Mutating a minibinder against the Lentzea immunity protein Imm1

The binder covered a patch of Imm1 made mostly of beta strands, with a helix alongside. Aromatic and aliphatic side chains lay where helix and strands met, several threonines lined the strands, and acidic residues were scattered around them. The structures and all the effects described here were computed, not measured.

Target sequence: MSELAREFLMYVHTRANDRSAKRECWSYTRGEVTLTLGLGPGVGFALWTDGGSEWITSGGTNEDPVTYETDEETTEDFPAGCEHPIEVIIGVLERFVEHEDRSSDVRWASFRAASTRE

Starting binder, 75 residues: MSEEELRREAAPYLKRARRSRKFREKLLEVAKKIARGEPVASFEPKFSRIMILFAQALKREAPELLEEVIRILEE

The two are predicted to dock like this:
């Protein structure tokens, strides 16, 4: 595991322990893949972007779409079922930085945000 | 995404970079690292996936435009 990956993982753990955390996103890229983590109060999601394809965690706990801040002054909506206990989402990051693999311990669904430009 | 679409999308990023030194410096850092094939991590919400994905799309689909963007950001 690289020094950058270790630093990012430690930073994510710090964010995950904040029970009053706003729903915000952080990203880590390795090769052509970008893993985006949404982190909120005890919950989060993961978004896997590989070239033009995006996949988001699914089968989770939120009954309605949720809004996360994805950039300074920018928010996006993410689908119902994307959020999981934050420990699951940290596990997704650990798998990615250690093995370059999309975790099989959580379900994933196709996510294409082309409509978000409207 | 076609090169023409990426060129159109570059304009808002460059406009924002002209009015914000912080945005410009972060975008330049991201663009250079992506161009070099180096890993990138955001440690702040405002250093978000949109900069990374934009630079990756440029490298993949329009590498000359990525170099042009870097030159502009360095001015």
């Amino acid at each position: 595991m690289s020094e950058l990956a270790r630093e990012f993982l430690m930073y994510v753990h710090t964010r995950a322990n904040d029970r009053s955390a706003k729903r915000e996103c952080w990203s880590y890229t390795r090769g052509e893949v970008t893993l985006t983590l949404g982190l909120g109060p005890g919950v989060g999601f993961a978004l896997w972007t590989d070239g033009g394809s995006e996949w988001i965690t699914s089968g989770g706990t939120n009954e309605d779409p949720v809004t996360y801040e994805t950039d300074e002054e920018t928010t996006e909506d993410f689908p119902a079922g994307c959020e999981h206990p934050i420990e699951v989402i940290i596990g997704v990051l650990e798998r990615f930085v250690e093995h370059e693999d999309r975790s099989s311990d959580v379900r994933w669904a196709s996510f294409r945000a082309a409509s978000t430009r409207e | 995404m076609s090169e023409e679409e990426l060129r159109r999308e570059a304009a808002p990023y460059l406009k924002r970079a002209r009015r914000s030194r912080k945005f410009r410096e972060k975008l330049l850092e991201v663009a250079k690292k992506i161009a070099r094939g180096e890993p990138v991590a955001s440690f702040e919400p405002k250093f978000s996936r949109i900069m990374i994905l934009f630079a990756q799309a440029l490298k993949r689909e329009a590498p000359e435009l990525l170099e042009e963007v870097i030159r502009i950001l360095e001015e």

In the starting model, a long binder loop ran beside the target strand carrying S27 and T29, with V40 and S42 making backbone hydrogen bonds to it. The same loop reached the target's helix at L4, E7, F8 and Y11. The binder's third helix lay across target T34, T36, L47 and T49. Each step below was compared with the baseline, meaning the best design up to that point, and every mutation was in the binder.

Step 1. R16S replaced an arginine in the first helix that formed a salt bridge with target D71. The design ranked about the same, and the baseline stayed as it was. The serine had no steady contact, but the pose shifted and the binder's Y13 and K46 now reached D71. Those contacts may have made up for the bridge and for some packing lost elsewhere.

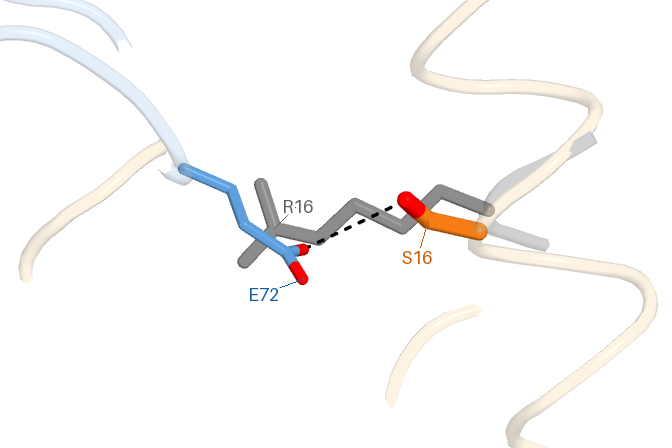
R16S near target E72, with the old side chain in gray, the new one in orange and target residues in blue. Each close-up shows one of several predicted models, with close polar atoms joined by dashes; the description keeps to bonds found in a majority of the models.

Step 2. F23Y added a hydroxyl to a second-helix residue that had no steady contact with the target. Predicted affinity rose, and F23Y was carried forward. The tyrosine made no steady contact either. Elsewhere, binder R16 and K22 gained salt bridges to target E73 and E72, while binder F43 lost its packing on target L4. The benefit was probably indirect, perhaps a small change in how the helices settled.

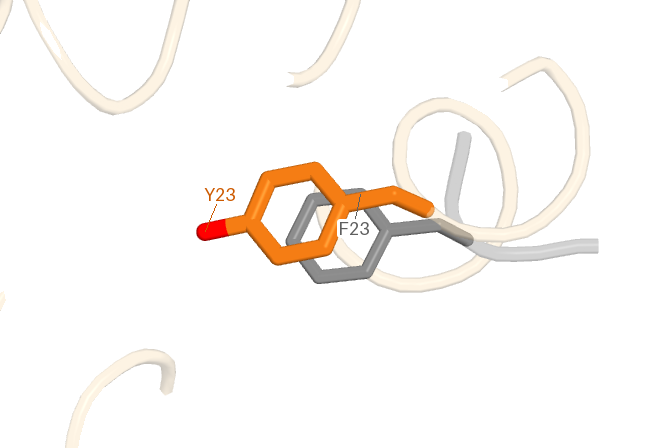
F23Y, with no target residue close enough to be drawn.

Step 3. K26R+R49E altered two basic residues. K26, in the second helix, had bridged to target D71, while R49, in the third, had packed on target T36 and L47 and bridged to E54 and E76. The result was a large predicted loss, and the model could no longer place the binder with confidence. The charge reversal is the likelier culprit, since it would put a carboxylate next to two target glutamates, but the mutations were not separated.

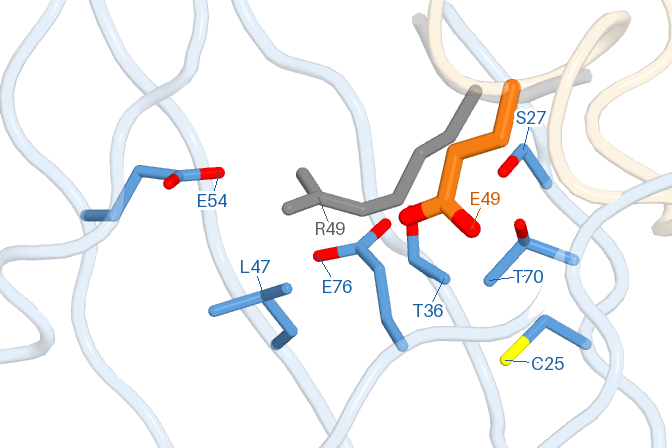
R49E overlaid on the earlier pose, among target residues including T36, L47, E54 and E76.

Step 4. P39D changed a proline in the long loop that rested on target L4 and Y28. The modelled interface improved, making F23Y+P39D the baseline. The aspartate hydrogen-bonded to target Y28, packed against Y28 and R30, and formed a salt bridge with R30. It probably helped by serving polar groups that proline could not pair with. The gain came even though the two bridges from step 2 disappeared and binder R49 now lay near the like charge of target R112.

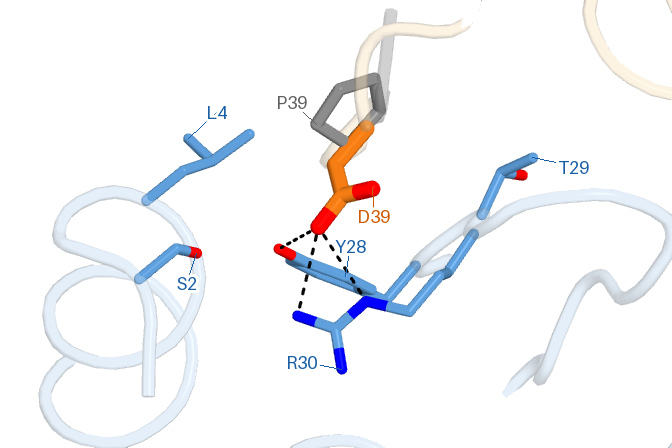
P39D with target S2, L4, Y28, T29 and R30.

Step 5. F43K put a lysine in place of the loop phenylalanine that packed on target E7, F8, Y11 and W26. This variant ranked lower and was dropped. The lysine only grazed W26 and made no salt bridge with E7. A flexible, charged side chain was presumably a poor substitute for a broad ring among three aromatic neighbors.

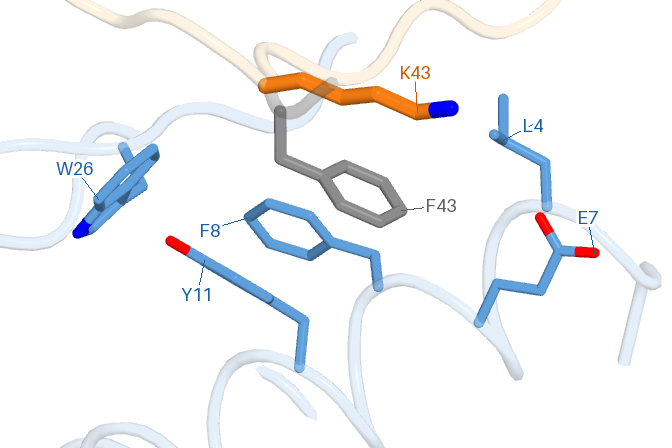
F43K with target L4, E7, F8, Y11 and W26.

Step 6. P45Q replaced another loop proline, which had touched target E24 and W26 in the starting design but had no steady contact in the baseline. Predicted affinity fell sharply. The glutamine found no partner, and the contacts offer no explanation for the drop. Because proline restricts the backbone, it may have been holding the loop in a shape that suited the target.

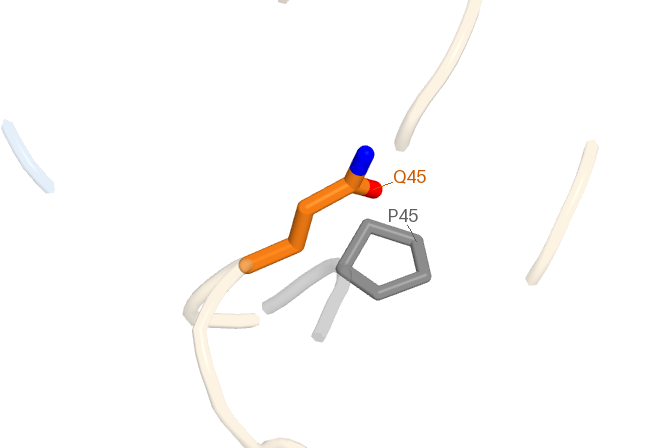
P45Q, with no target residue within drawing range.

Step 7. F43L+L53V trimmed two hydrophobic side chains: F43, against target E7, F8, Y11 and W26, and L53, in the third helix against target T49. The design ranked far lower, with no reliable docked arrangement. Shrinking both may have loosened the loop and the helix at once, though this step alone could not apportion the damage.

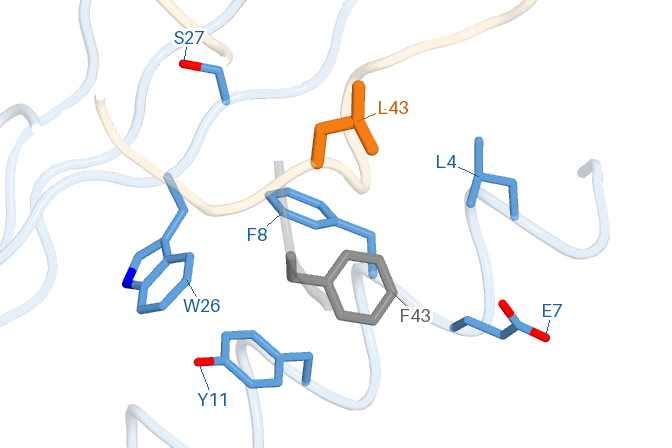
F43L overlaid on the earlier pose, with target L4, E7, F8, Y11, W26 and S27.

Step 8. S42R+I52Q changed a loop serine that packed on target S27 and hydrogen-bonded to its backbone, along with a third-helix isoleucine that packed on target T29. The modelled interface deteriorated badly. R42 lost the hydrogen bonds and merely brushed target F8, W26 and S27, while Q52 traded the packing for a hydrogen bond to target T36. Disrupted strand pairing, lost nonpolar contact or both could have been responsible. A new salt bridge from binder K46 to target E69 did not make up the difference.

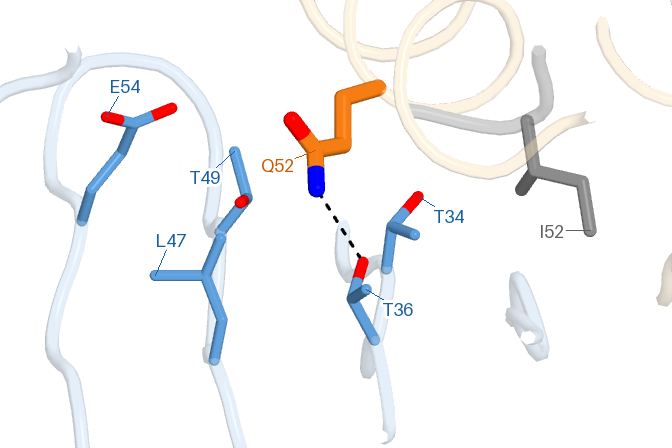
I52Q with target T34, T36, L47, T49 and E54.

Step 9. S48T added a methyl group to the serine just before the third helix, which packed on target D71. A large predicted loss followed. The threonine kept no steady contact with the target. One lost contact seems little for such a drop, so the branched side chain may also have disturbed the turn from loop into helix.

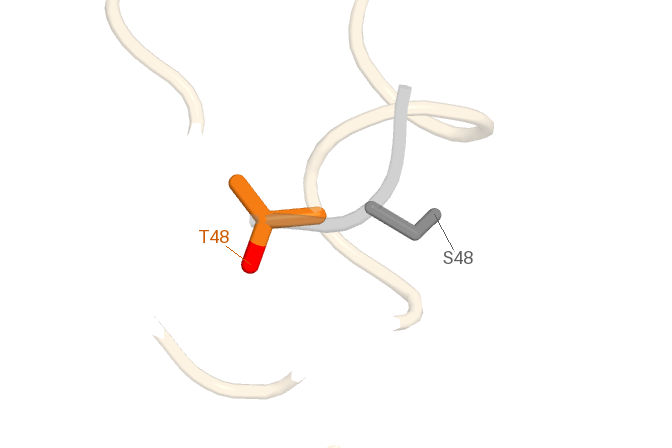
S48T, with no target residue near enough to appear.

Step 10. F43L, this time alone, replaced the ring that lay on target E7, F8, Y11 and W26. Predicted affinity fell, though less than with the pair in step 7. Leucine still packed on E7, F8 and Y11 but no longer reached W26. Together with the lysine result, this suggested that the site rewarded the size and flat shape of the ring as well as its hydrophobicity. It also implied that L53V had added to the earlier loss.

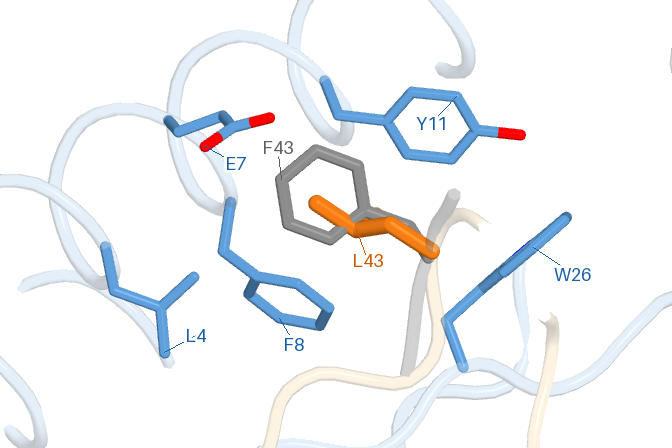
F43L with target L4, E7, F8, Y11 and W26.

Step 11. K46M took the charge off a loop lysine that bridged to target E24, hydrogen-bonded to the backbone of C25 and packed on W26. The variant ranked far below the baseline. The methionine lay against target D71 and E72 instead, with a backbone hydrogen bond to E72, and the bridge between binder D39 and target R30 was lost too. The lysine's amino group had probably pinned this part of the loop, something a similarly long but neutral chain could not do.

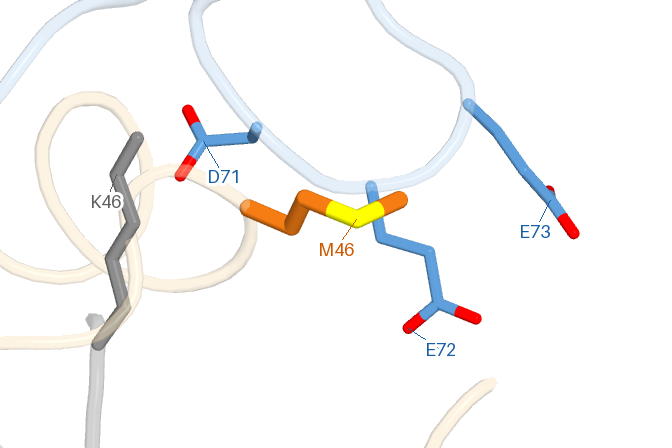
K46M with target D71, E72 and E73.

Step 12. A41M enlarged a loop alanine tucked against target L4, F8 and Y28. This brought a predicted loss. Methionine touched the same three residues, so the extra bulk won no new partners. The likely reading is that a methyl group already suited the space and a longer chain crowded it.

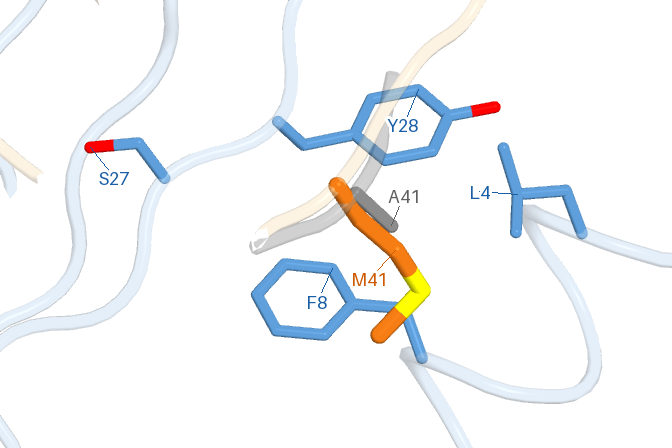
A41M with target L4, F8, S27 and Y28.

Step 13. R49F swapped in an aromatic ring for the arginine that packed on target T36, bridged to E54 and E76, and made a backbone hydrogen bond to D71. Predicted affinity dropped steeply. The phenylalanine packed on target T36 and T70 but made none of those polar contacts. Removing the like-charge approach to target R112 was not enough to compensate. As step 3 had hinted, this acidic spot appeared to need a positive charge.

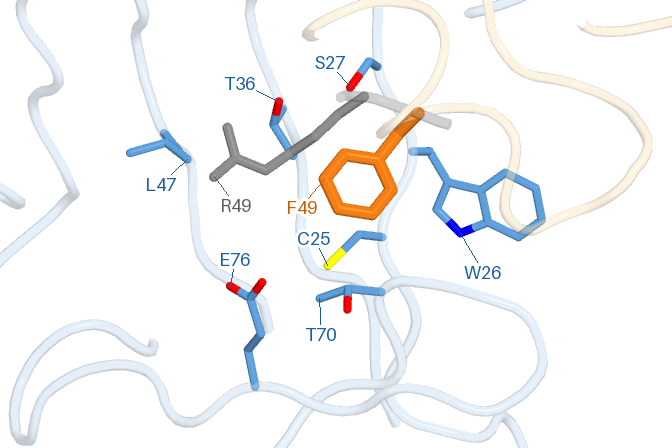
R49F among target residues including W26, T36, L47, T70 and E76.

Step 14. S48P+I50R changed the residues on either side of R49, where S48 packed on target D71 and I50 only skimmed it. The pair gave a predicted gain and joined F23Y and P39D in the baseline. P48 still packed on D71, R50 made only glancing contact with it, and binder R49 no longer sat close to target R112. Proline may have steadied the start of the helix in a way threonine could not, and arginine may have suited the acidic surroundings. Neither was tested alone, so the credit belongs to the pair.

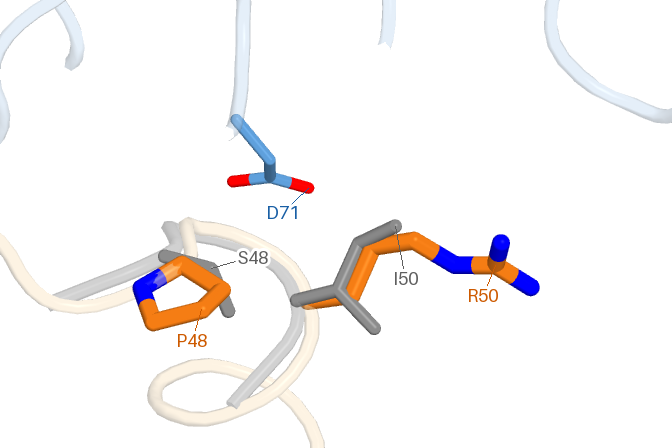
S48P+I50R with target D71.

Step 15. L53Q made a polar residue of the third-helix leucine that packed on target T34 and T49. The modelled interface became much worse. Glutamine hydrogen-bonded to target E54 but gave up the packing, and the backbone hydrogen bond from binder R49 to target D71 was lost. Threonines offer methyl groups as well as hydroxyls, and these two seemed to favor a nonpolar partner.

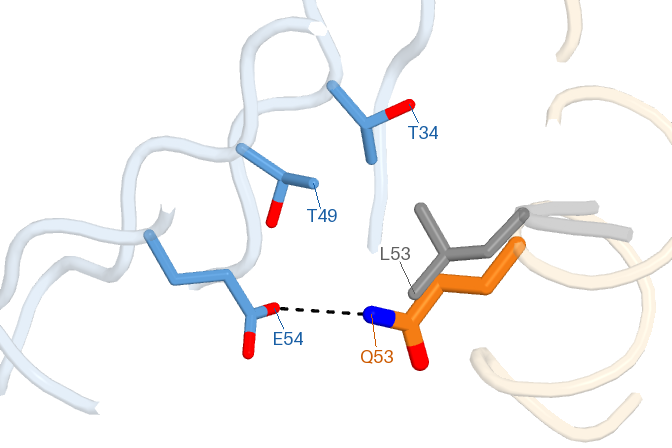
L53Q with target T34, T49 and E54.

Step 16. F43K was tried again on the updated baseline, where the phenylalanine still packed on target E7, F8, Y11 and W26. Here the predicted loss was large, and the binder's position became uncertain. The direction matched step 5, so the mutations at 48 and 50 had apparently not reduced the reliance on this ring.

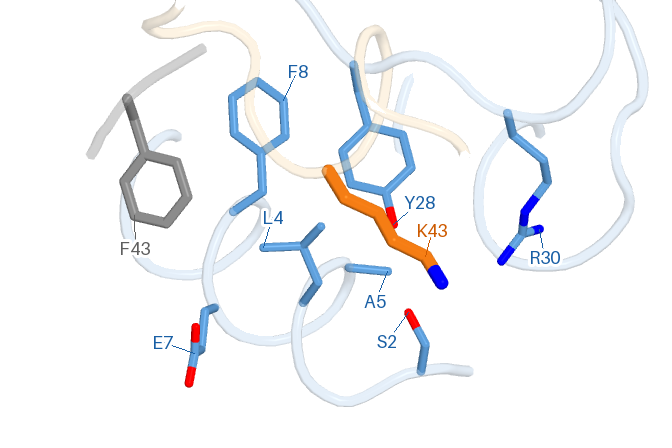
F43K overlaid on the earlier pose, near target residues including L4, E7, F8 and Y28.

Step 17. A41V placed a branched side chain where the alanine met target L4, F8 and Y28. It ranked much lower. Valine kept all three contacts, while binder R49 lost its backbone hydrogen bond to target D71. Those changes explain little by themselves, but with methionine also disfavored, the space probably had little room for more than alanine.

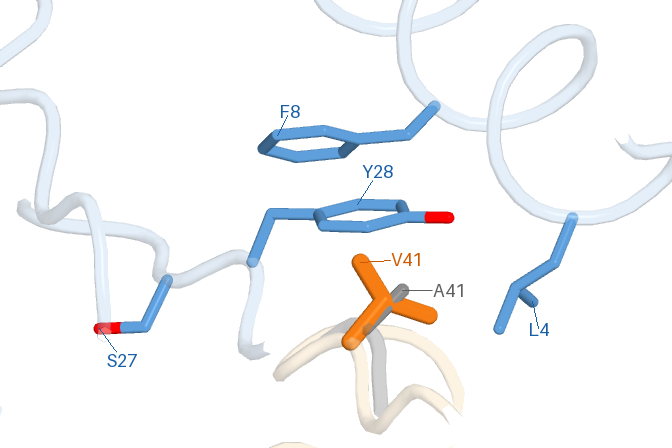
A41V with target L4, F8, S27 and Y28.

Step 18. L53A cut the leucine lying on target T34 and T49 back to a methyl group. Predicted affinity fell a long way. Alanine made no steady contact, binder I52 came off target T29, and binder R49 again lost its hydrogen bond to target D71. Being nonpolar was apparently not enough without the reach to seat the helix on the strands.

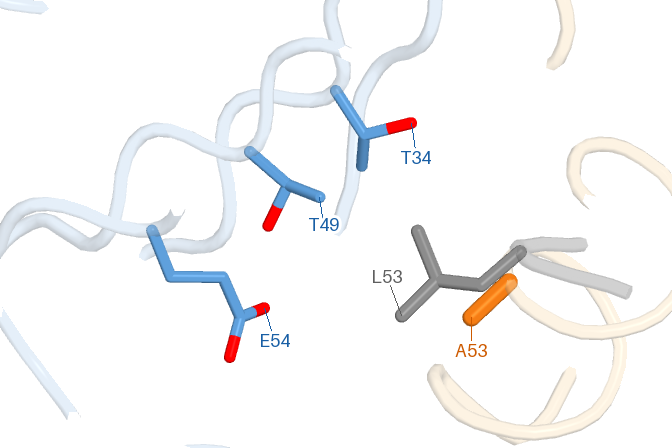
L53A with target T34, T49 and E54.

Step 19. L53S put a small polar residue at the same contact with target T34 and T49. The modelled interface deteriorated severely. Serine made only slight contact with T49, binder F43 lost target W26, and the bond from binder R49 to target D71 was absent once more. Binder R16 and K22 gained salt bridges to the target's D71 to E73 stretch, but these seemed unable to replace the leucine's packing.

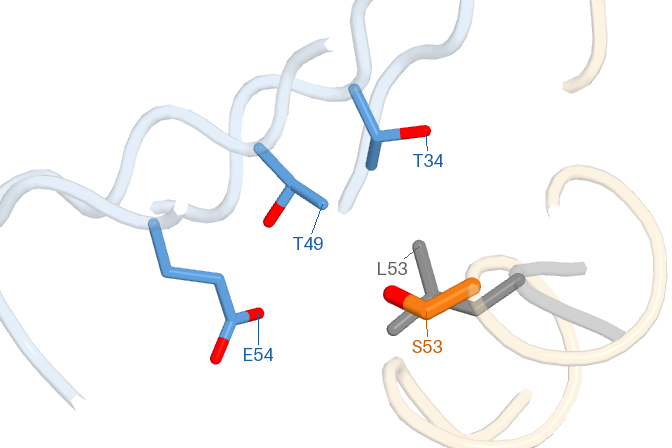
L53S with target T34, T49 and E54.

The best design overall was the one from step 14, carrying F23Y+P39D+S48P+I50R. It ranked far higher than the starting binder, and its interface was predicted with confidence.

Final binder: MSEEELRREAAPYLKRARRSRKYREKLLEVAKKIARGEDVASFEPKFPRRMILFAQALKREAPELLEEVIRILEE

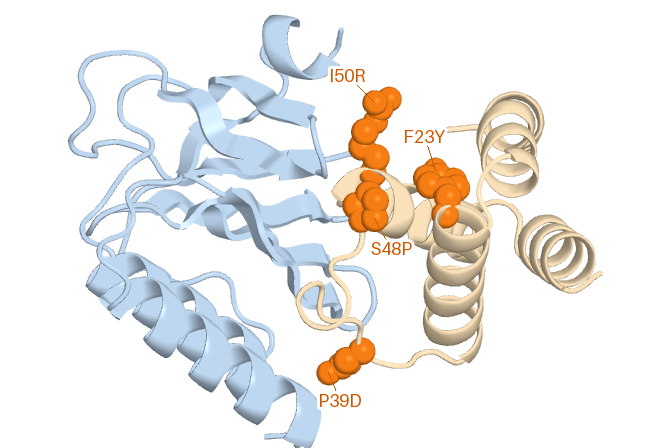
The final complex, with the target in pale blue, the binder in pale orange and the side chains that differ from the start as orange spheres.

For this target, the predictions favored a loop paired with the strand at target S27 and T29, here through binder S42 and V40. Along that loop they preferred an aspartate at 39 facing target Y28 and R30, a small alanine at 41 against target L4, F8 and Y28, and a phenylalanine at 43 spanning target E7, F8, Y11 and W26. They also favored proline at 45 and a lysine at 46 for target E24 and the C25 backbone.

In the third helix, they favored an arginine at 49 for target E54 and E76 and a full-sized leucine at 53 on target T34 and T49. Binder I52, Q56 and R60 extended the modelled contact over target T29 to T34, but none was changed on its own. Tyrosine at 23, and proline at 48 together with arginine at 50, were preferred for reasons that were probably indirect.

The changes to avoid, according to the predictions, were more bulk at 41, loss of the ring at 43, glutamine at 45, threonine at 48, removal of the positive charge at 46 or 49, and a smaller or polar residue at 53. Peripheral salt bridges from binder R16 and K22 came and went without tracking the ranking, and are a poor trade for any of those core contacts.